# Side-chain changes in a minibinder against cytidine deaminase

The target is cytidine deaminase from Alphaproteobacteria.

Target sequence: MSDKTRKSLKKLPVGVQAQMMSLAHAALENAHAPYSGFAVGACVLTKDGHLYAGCNVENASYPCGTCAEEGALAAMVSSGGKKKLEAVLVMGAGKIAPTPCGACRQRIAEFGGKDTRILVCDEKKVQGLHVLGDLLPKTFSLKKPLKKT

Starting minibinder: MASFEELAEALERAGDDPELLREVARLIRERAAGSDPAEARFLLRVADALPRDQPPPGFFARLERNFGSPNREEARKQMARYLRYLGVLYEEER

The predicted pose of the binder on its target:
């Protein structure tokens, strides 16, 4: 286990996690997911303590759809607030705890760092805690074999 | 002392009834006494907001910016959801 991973496993305060889950759940209830039937909500926490939420918005042309994390990041940026991420929470409807896809990991990386916490949860509880560095290792790994994930 | 789940249920049952909301606020204050200091302060803000039927200061301000001002029912729904998640997360720390 790397020193970076060990330090980043220090969890967020319970009250902050509860706020993030509450906001992600509220956003998830407004998701537009008629094609998959799978609603997702997200909440991002900036380093100065602000929260922004988003939900997935599917499209009949699937490449035009947007993920929940993308929506939360858009809300963060359009609000004019701090653009440095402390954590991202993703919540799936029901009992499914979706891990961010590769595209959303890259979107998070634009405003986050290796130590950015990623919480994945269902509607009931947090199911996983990761750091961005473990989910999106160095992109220049094309010069070296990819790490097992 | 009521669990966070029991508090959330009581809040949902209270609806717009001011006597029930004051009773739920009392129970939340009682629970706050057993919580760590940061959570206690937030719980006390929730308890102060319930009889006035207004969102806790700072908790919902981000929602209002992005989604407009929540009505009273939505504010209570969010507070109940927050309490339930506190209960779940607190249990995981046992």
């Amino acid at each position: 286990m790397s020193d970076k991973t060990r330090k980043s496993l220090k969890k967020l305060p319970v009250g902050v996690q509860a706020q993030m889950m509450s906001l992600a759940h509220a956003a998830l209830e407004n998701a537009h997911a008629p094609y998959s039937g799978f609603a997702v909500g997200a909440c991002v926490l900036t380093k100065d303590g602000h929260l922004y939420a988003g939900c997935n918005v599917e499209n009949a042309s699937y490449p035009c759809g947007t993920c929940a994390e993308e929506g939360a990041l858009a809300a963060m940026v359009s609000s004019g607030g701090k653009k440095k991420l402390e954590a991202v929470l993703v919540m799936g409807a029901g009992k499914i705890a979706p891990t961010p896809c590769g595209a959303c990991r890259q979107r998070i990386a634009e405003f986050g760092g290796k130590d950015t916490r990623i919480l994945v949860c269902d509607e009931k509880k947090v199911q996983g805690l990761h750091v961005l560095g473990d989910l999106l290792p160095k992109t220049f790994s094309l010069k070296k074999p990819l790490k097992k994930t | 002392m009521a669990s966070f789940e029991e508090l959330a249920e009581a809040l949902e049952r209270a609806g717009d009834d001011p006597e029930l909301l004051r009773e739920v606020a009392r129970l939340i204050r009682e629970r706050a006494a057993g919580s760590d200091p940061a959570e206690a302060r937030f719980l006390l803000r929730v308890a102060d907001a319930l009889p006035r039927d207004q969102p806790p200061p700072g908790f919902f301000a981000r929602l209002e910016r992005n989604f407009g001002s929540p009505n009273r029912e939505e504010a209570r729904k969010q507070m109940a959801r927050y309490l339930r998640y506190l209960g779940v997360l607190y249990e995981e720390e046992r």

All structures and binding effects described here are computed rather than measured, and the predictions may be mistaken.

## Helix 4 and its surroundings

The first variant combined F42->D, P56->K, N66->D and Q78->E in the binder, and the calculation strongly disfavored it. In the starting design, F42 had rested on target Q19, Q78 had hydrogen-bonded to target S22, N66 had grazed target Y52, A53 and A75, and P56 had lacked a lasting contact. The variant could not be placed reliably on the target, and no single change could be blamed.

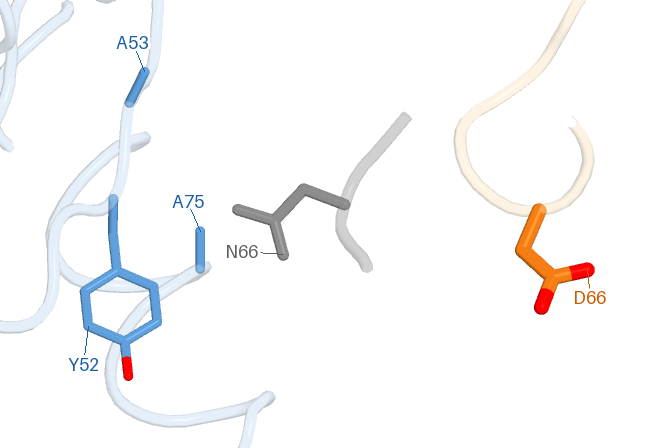
Binder N66->D near target Y52, A53 and A75, overlaid on the earlier pose, with the old side chain gray, the new one orange and target residues blue. Dashes in these pictures mark polar contacts in a single prediction; some don't hold up in repeat predictions, and the text doesn't count them.

R62->S, in binder helix 4, was favored by the calculation and became the current lead. Arginine had touched target H50 and L51 and hydrogen-bonded to H50, whereas serine touched only L51. Binder N66 gained contact with target Y52, and binder F67 with target A26, although helix 5 lost a backbone hydrogen bond to target S22 and a contact with M91. Removing the long, charged side chain may have let helix 4 settle better.

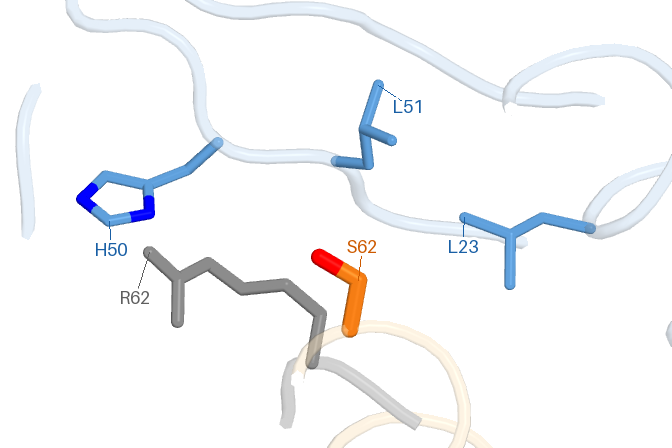
Binder R62->S beside target L23, H50 and L51.

Further along that helix, the calculation disfavored F67->H. Phenylalanine had covered a nonpolar patch formed by target L23, A26, A27 and A53, of which histidine reached only A27. A new hydrogen bond from binder S62 to the backbone of target L51 apparently did not compensate for the smaller, more polar ring.

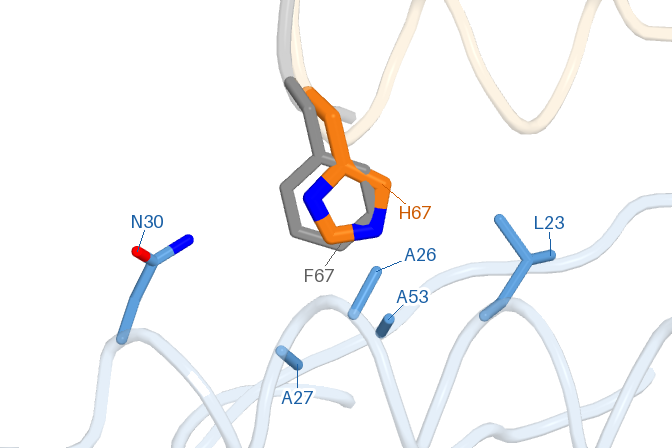
Binder F67->H with target L23, A26, A27, N30 and A53.

## Around target V14, G15 and A27

E93->R, at the end of binder helix 5, left the prediction essentially unchanged and was not kept. Both side chains lay against target V14, probably through their hydrocarbon stems, which would explain why reversing the charge mattered so little.

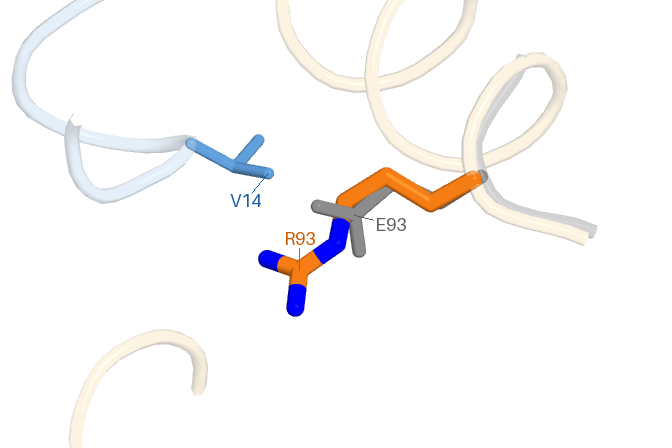
Binder E93->R next to target V14.

The calculation was likewise indifferent to E39->T in binder helix 3. Glutamate had hydrogen-bonded to the backbone of target G15, while the shorter threonine only brushed that residue. The bond seemed dispensable, and the current lead stayed as it was.

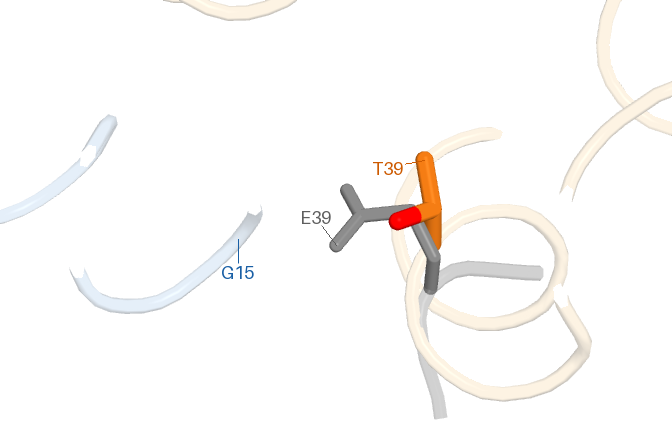
Binder E39->T near target G15.

F67->D was disfavored by the calculation. Aspartate made no lasting contact with the target patch that phenylalanine had covered, and binder N66 lost its contact with target Y52 and its hydrogen bond to the A53 backbone. Binder F42 gained contact with target G15 and V16, but binder E74 came close to the like-charged target E29. As with histidine, a polar group appeared to be a poor substitute on this nonpolar surface.

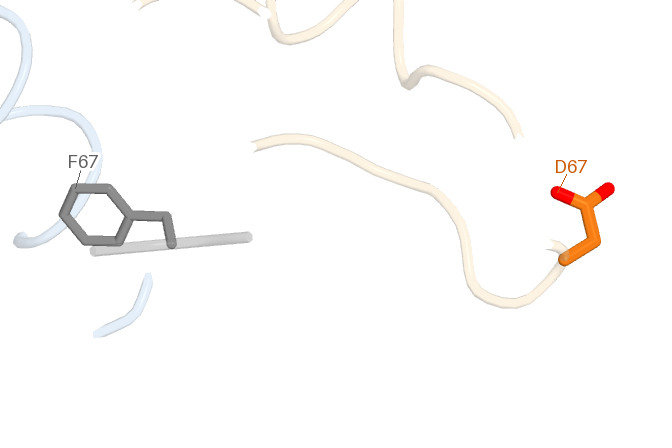
Binder F67->D with the old binder overlaid on the new pose and no target residue near enough to draw.

With E39->L, the calculation again showed no preference, and the change was set aside. Leucine gave up the hydrogen bond to target G15 and found no stable partner, while binder F42 gained contact with G15. Neither a small polar nor a hydrophobic replacement had mattered, suggesting that position 39 contributed little.

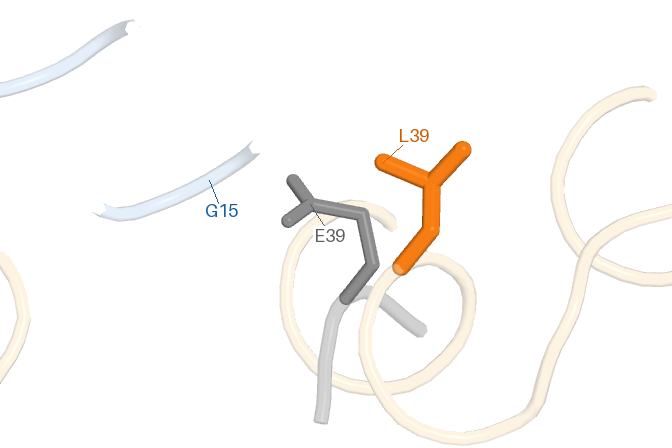
Binder E39->L near target G15.

## Along target H25, E29 and the L51 strand

The next variant carried F42->P, R65->K, K77->M and E92->D, and it was heavily disfavored, with no dependable binding arrangement predicted. Binder K77 had formed a salt bridge with target E29, which methionine cannot do, and proline at 42 risked distorting helix 3. Binder F42, R65 and E92 had touched the target only lightly. Either the missing charge or the proline could have hurt, but the changes were not separated.

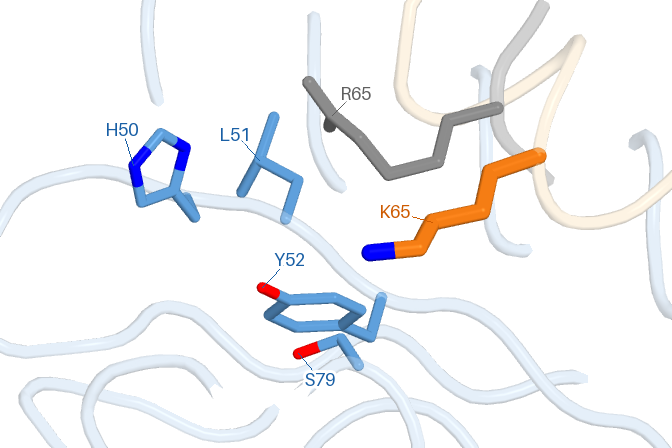
Binder R65->K near target H50, L51, Y52 and S79, overlaid on the earlier pose.

The calculation disfavored R81->H in binder helix 5. Histidine preserved arginine's contacts with target S22 and H25, including the hydrogen bond to H25, but lost the salt bridge to target E29. Among other shifts, binder Y85 lost its own hydrogen bond to H25. Histidine is shorter and mostly uncharged, so the position probably needed arginine's reach and positive charge.

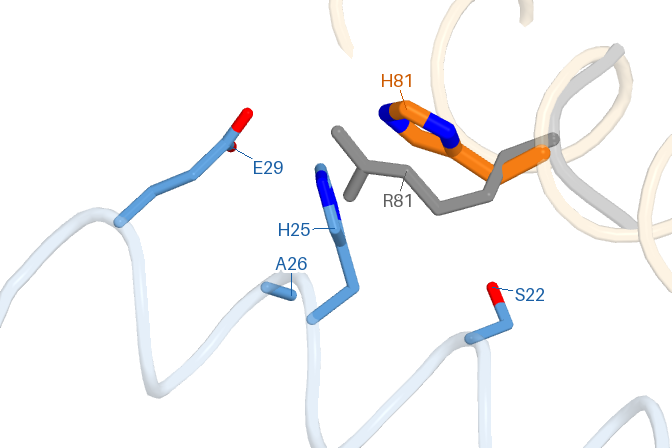
Binder R81->H with target S22, H25, A26 and E29.

R65->F, in binder helix 4, was disfavored by the calculation. Arginine had skimmed target H50, L51 and Y52, and phenylalanine leaned on target S79 instead. These contacts did not readily explain the result, but they showed that adding an aromatic contact need not help.

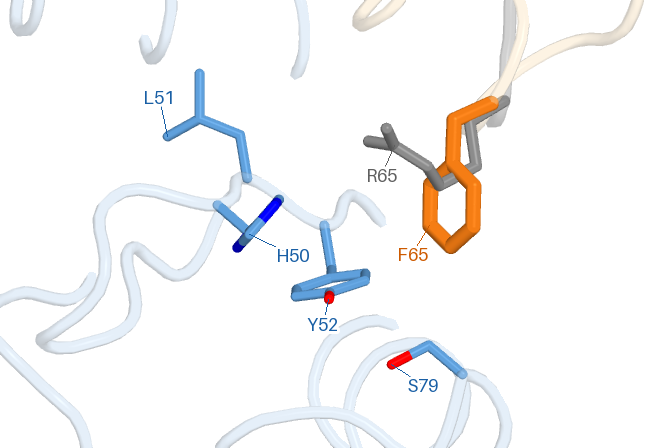
Binder R65->F with target H50, L51, Y52 and S79.

S62->H was neither favored nor disfavored, so serine stayed. Both residues lay against target L51. Since a ring was tolerated here, the earlier gain probably owed more to losing arginine than to the very small size of serine.

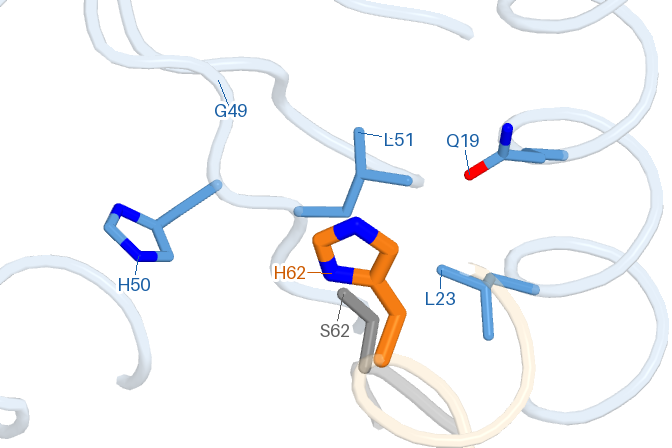
Binder S62->H with target Q19, L23, G49, H50 and L51.

Together, E39->P, S62->E, R65->I and F67->Y were strongly disfavored by the calculation. Tyrosine kept phenylalanine's contacts and added a hydrogen bond to the backbone of target L23. However, binder P39 could not make the bond to target G15, E62 hardly reached target L51, and I65 had no lasting contact. Binder N66 also lost its hold on target Y52 and the A53 backbone. A looser fit along the target's strand may have been responsible, though no change was isolated.

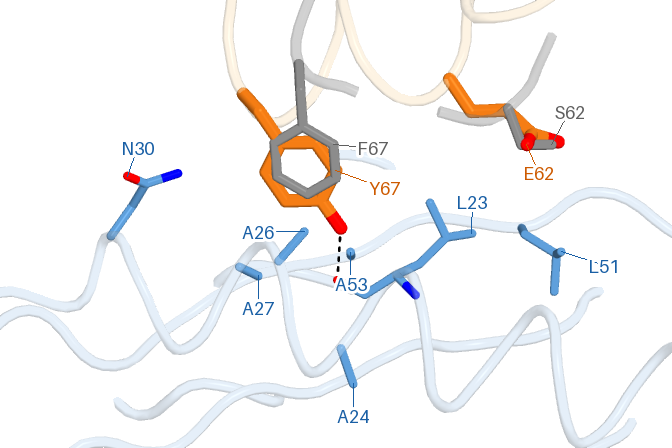
Binder F67->Y and S62->E with target L23, A24, A26, A27, N30, L51 and A53.

## The target's V14–A18 face and the binder's periphery

The calculation strongly disfavored Y90->D in binder helix 5. Tyrosine had lain against target V14, and with aspartate the complex could no longer be modelled with confidence. A short, charged side chain is ill suited to covering a valine, and losing the ring may also have unsettled the binder itself.

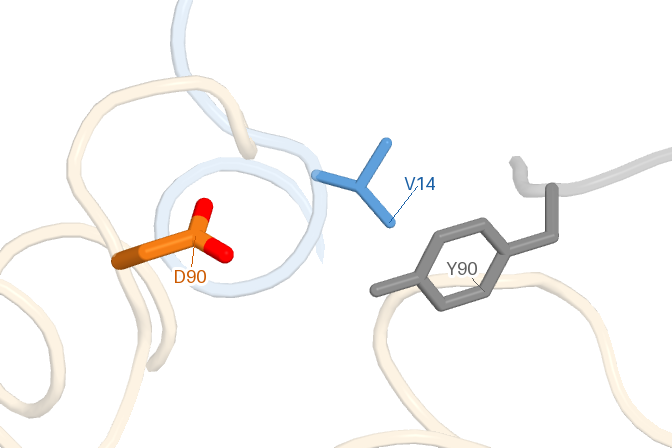
Binder Y90->D near target V14, overlaid on the earlier pose.

F42->D on its own was favored, and this variant became the current lead. Phenylalanine had by then been only grazing target Q19, whereas aspartate hydrogen-bonded to the backbone of target G15. A carboxylate can suit an exposed backbone amide near the start of a helix, as here. The same change had been part of the first variant, so a disfavored combination can conceal a useful change.

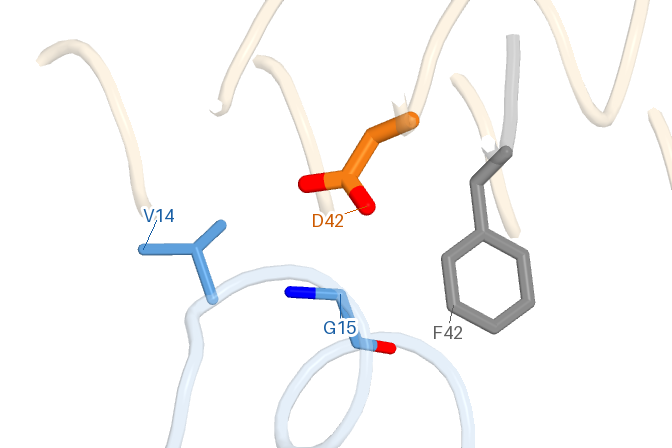
Binder F42->D near target V14 and G15, with the old binder overlaid on the new pose.

A variant with N66->E, Y85->T, L86->F and E92->M was sharply disfavored and gave no trustworthy model of the complex. Binder Y85 had spanned target A18, M21, S22, E123 and K124, hydrogen-bonding to H25 and the E123 backbone, a reach that threonine lacks. Binder N66 had bonded to the backbone of target L51 and A53, and L86 had fitted against target V14 and A18, while E92 was marginal. Several close fits were changed at once, so their shares in the loss remained unknown.

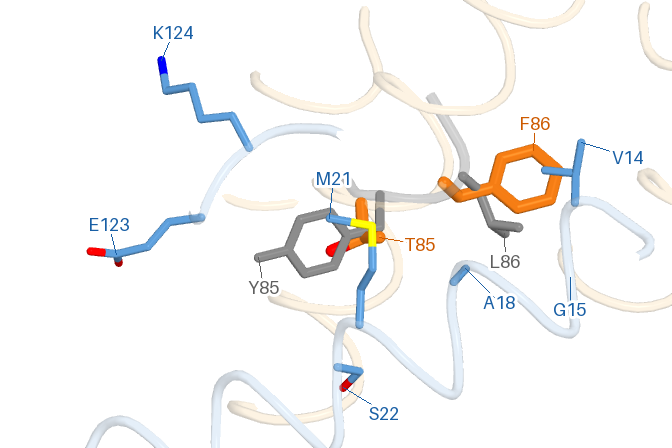
Binder Y85->T and L86->F with target V14, G15, A18, M21, S22, E123 and K124.

S62->T made no appreciable difference to the calculation and was not carried forward. Threonine met target L51 as serine had, although binder N66 lost some contact with target A53. Position 62 thus accepted several polar, largely uncharged side chains.

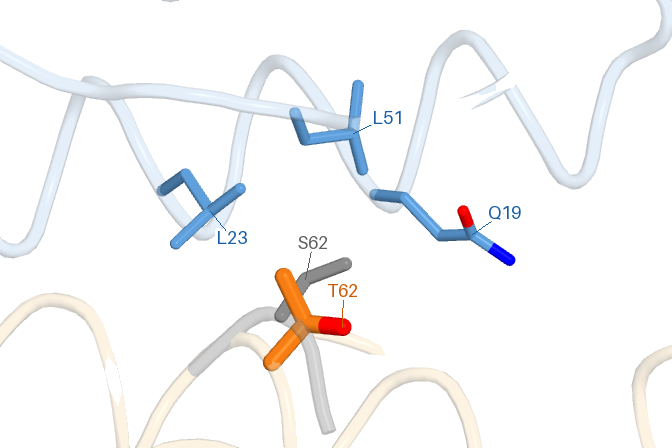
Binder S62->T with target Q19, L23 and L51.

The calculation favored L21->R, E30->R, E64->V and E93->R together, and they entered the current lead. Binder positions 21, 30 and 64 had no lasting target contact before or after, and 93 stayed against target V14. Binder F59 gained contact with target L23, while D42 lost its bond to target G15. E93->R alone had been neutral in an earlier lead, and the contacts offered no clear explanation for this gain.

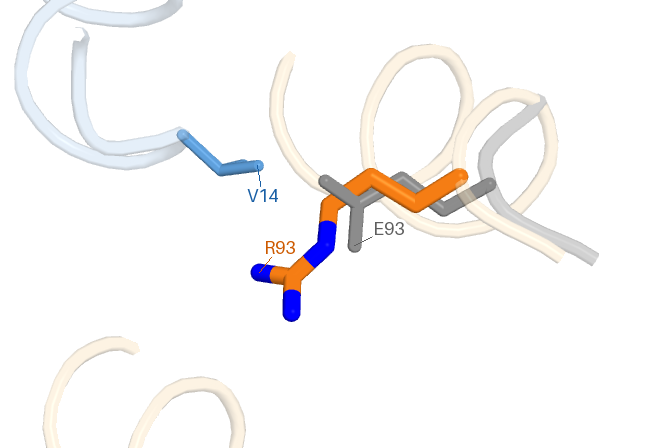
Binder E93->R beside target V14.

P18->D, in binder helix 2, was favored by the calculation and kept. Neither residue made a stable contact with the target, but the hydrogen bond from binder D42 to the backbone of target G15 returned. Any benefit was presumably indirect, perhaps through the binder's own fold.

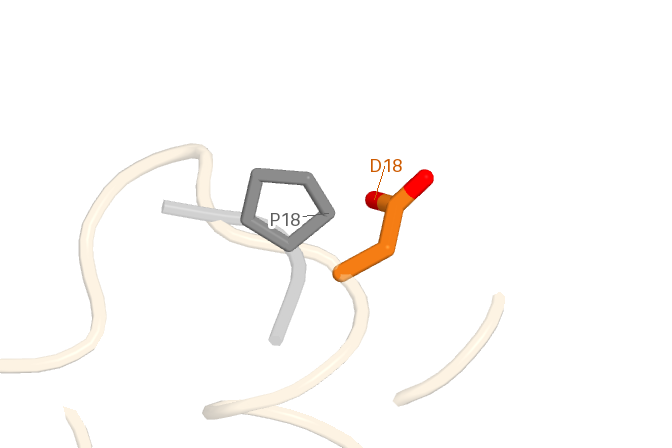
Binder P18->D, with no target residue near enough to draw.

## The interface as a whole

This last variant was the best overall, strongly favored over the starting design and with a confidently predicted interface. It carried P18->D, L21->R, E30->R, F42->D, R62->S, E64->V and E93->R.

Final minibinder: MASFEELAEALERAGDDDELRREVARLIRRRAAGSDPAEARDLLRVADALPRDQPPPGFFASLVRNFGSPNREEARKQMARYLRYLGVLYEERR

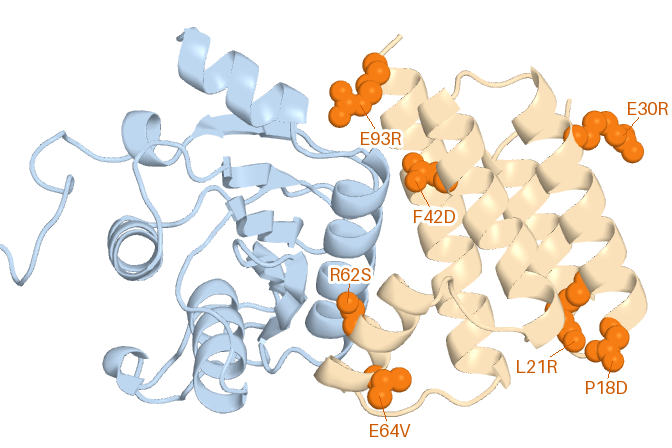
The whole final complex, with the target pale blue, the binder pale orange and side chains that differ from the start shown as orange spheres.

The predictions favored keeping binder helices 4 and 5 against the target helix that runs from V14 to N30. In helix 5, that meant nonpolar bulk from Y82, L86, L89 and Y90 over target V14 and A18, with Y85 reaching across to target H25 and E123. It also meant positive charge from R81 and K77 facing target E29. Of these binder residues, only R81 and Y90 were tested singly.

In helix 4, the predictions favored a hydrophobic ring at 67 over target A26 and A27, alongside F59 and L63 on target L23. Binder N66 bonded to the backbone of the target's strand, and serine, threonine or histidine served about equally at 62. At the rim, aspartate at binder 42 suited the backbone of target G15, while positions 39 and 93 tolerated the single changes tried.

The changes to avoid, according to the calculation, were histidine or aspartate at binder 67, aspartate at 90, histidine at 81, phenylalanine at 65 and a return to arginine at 62.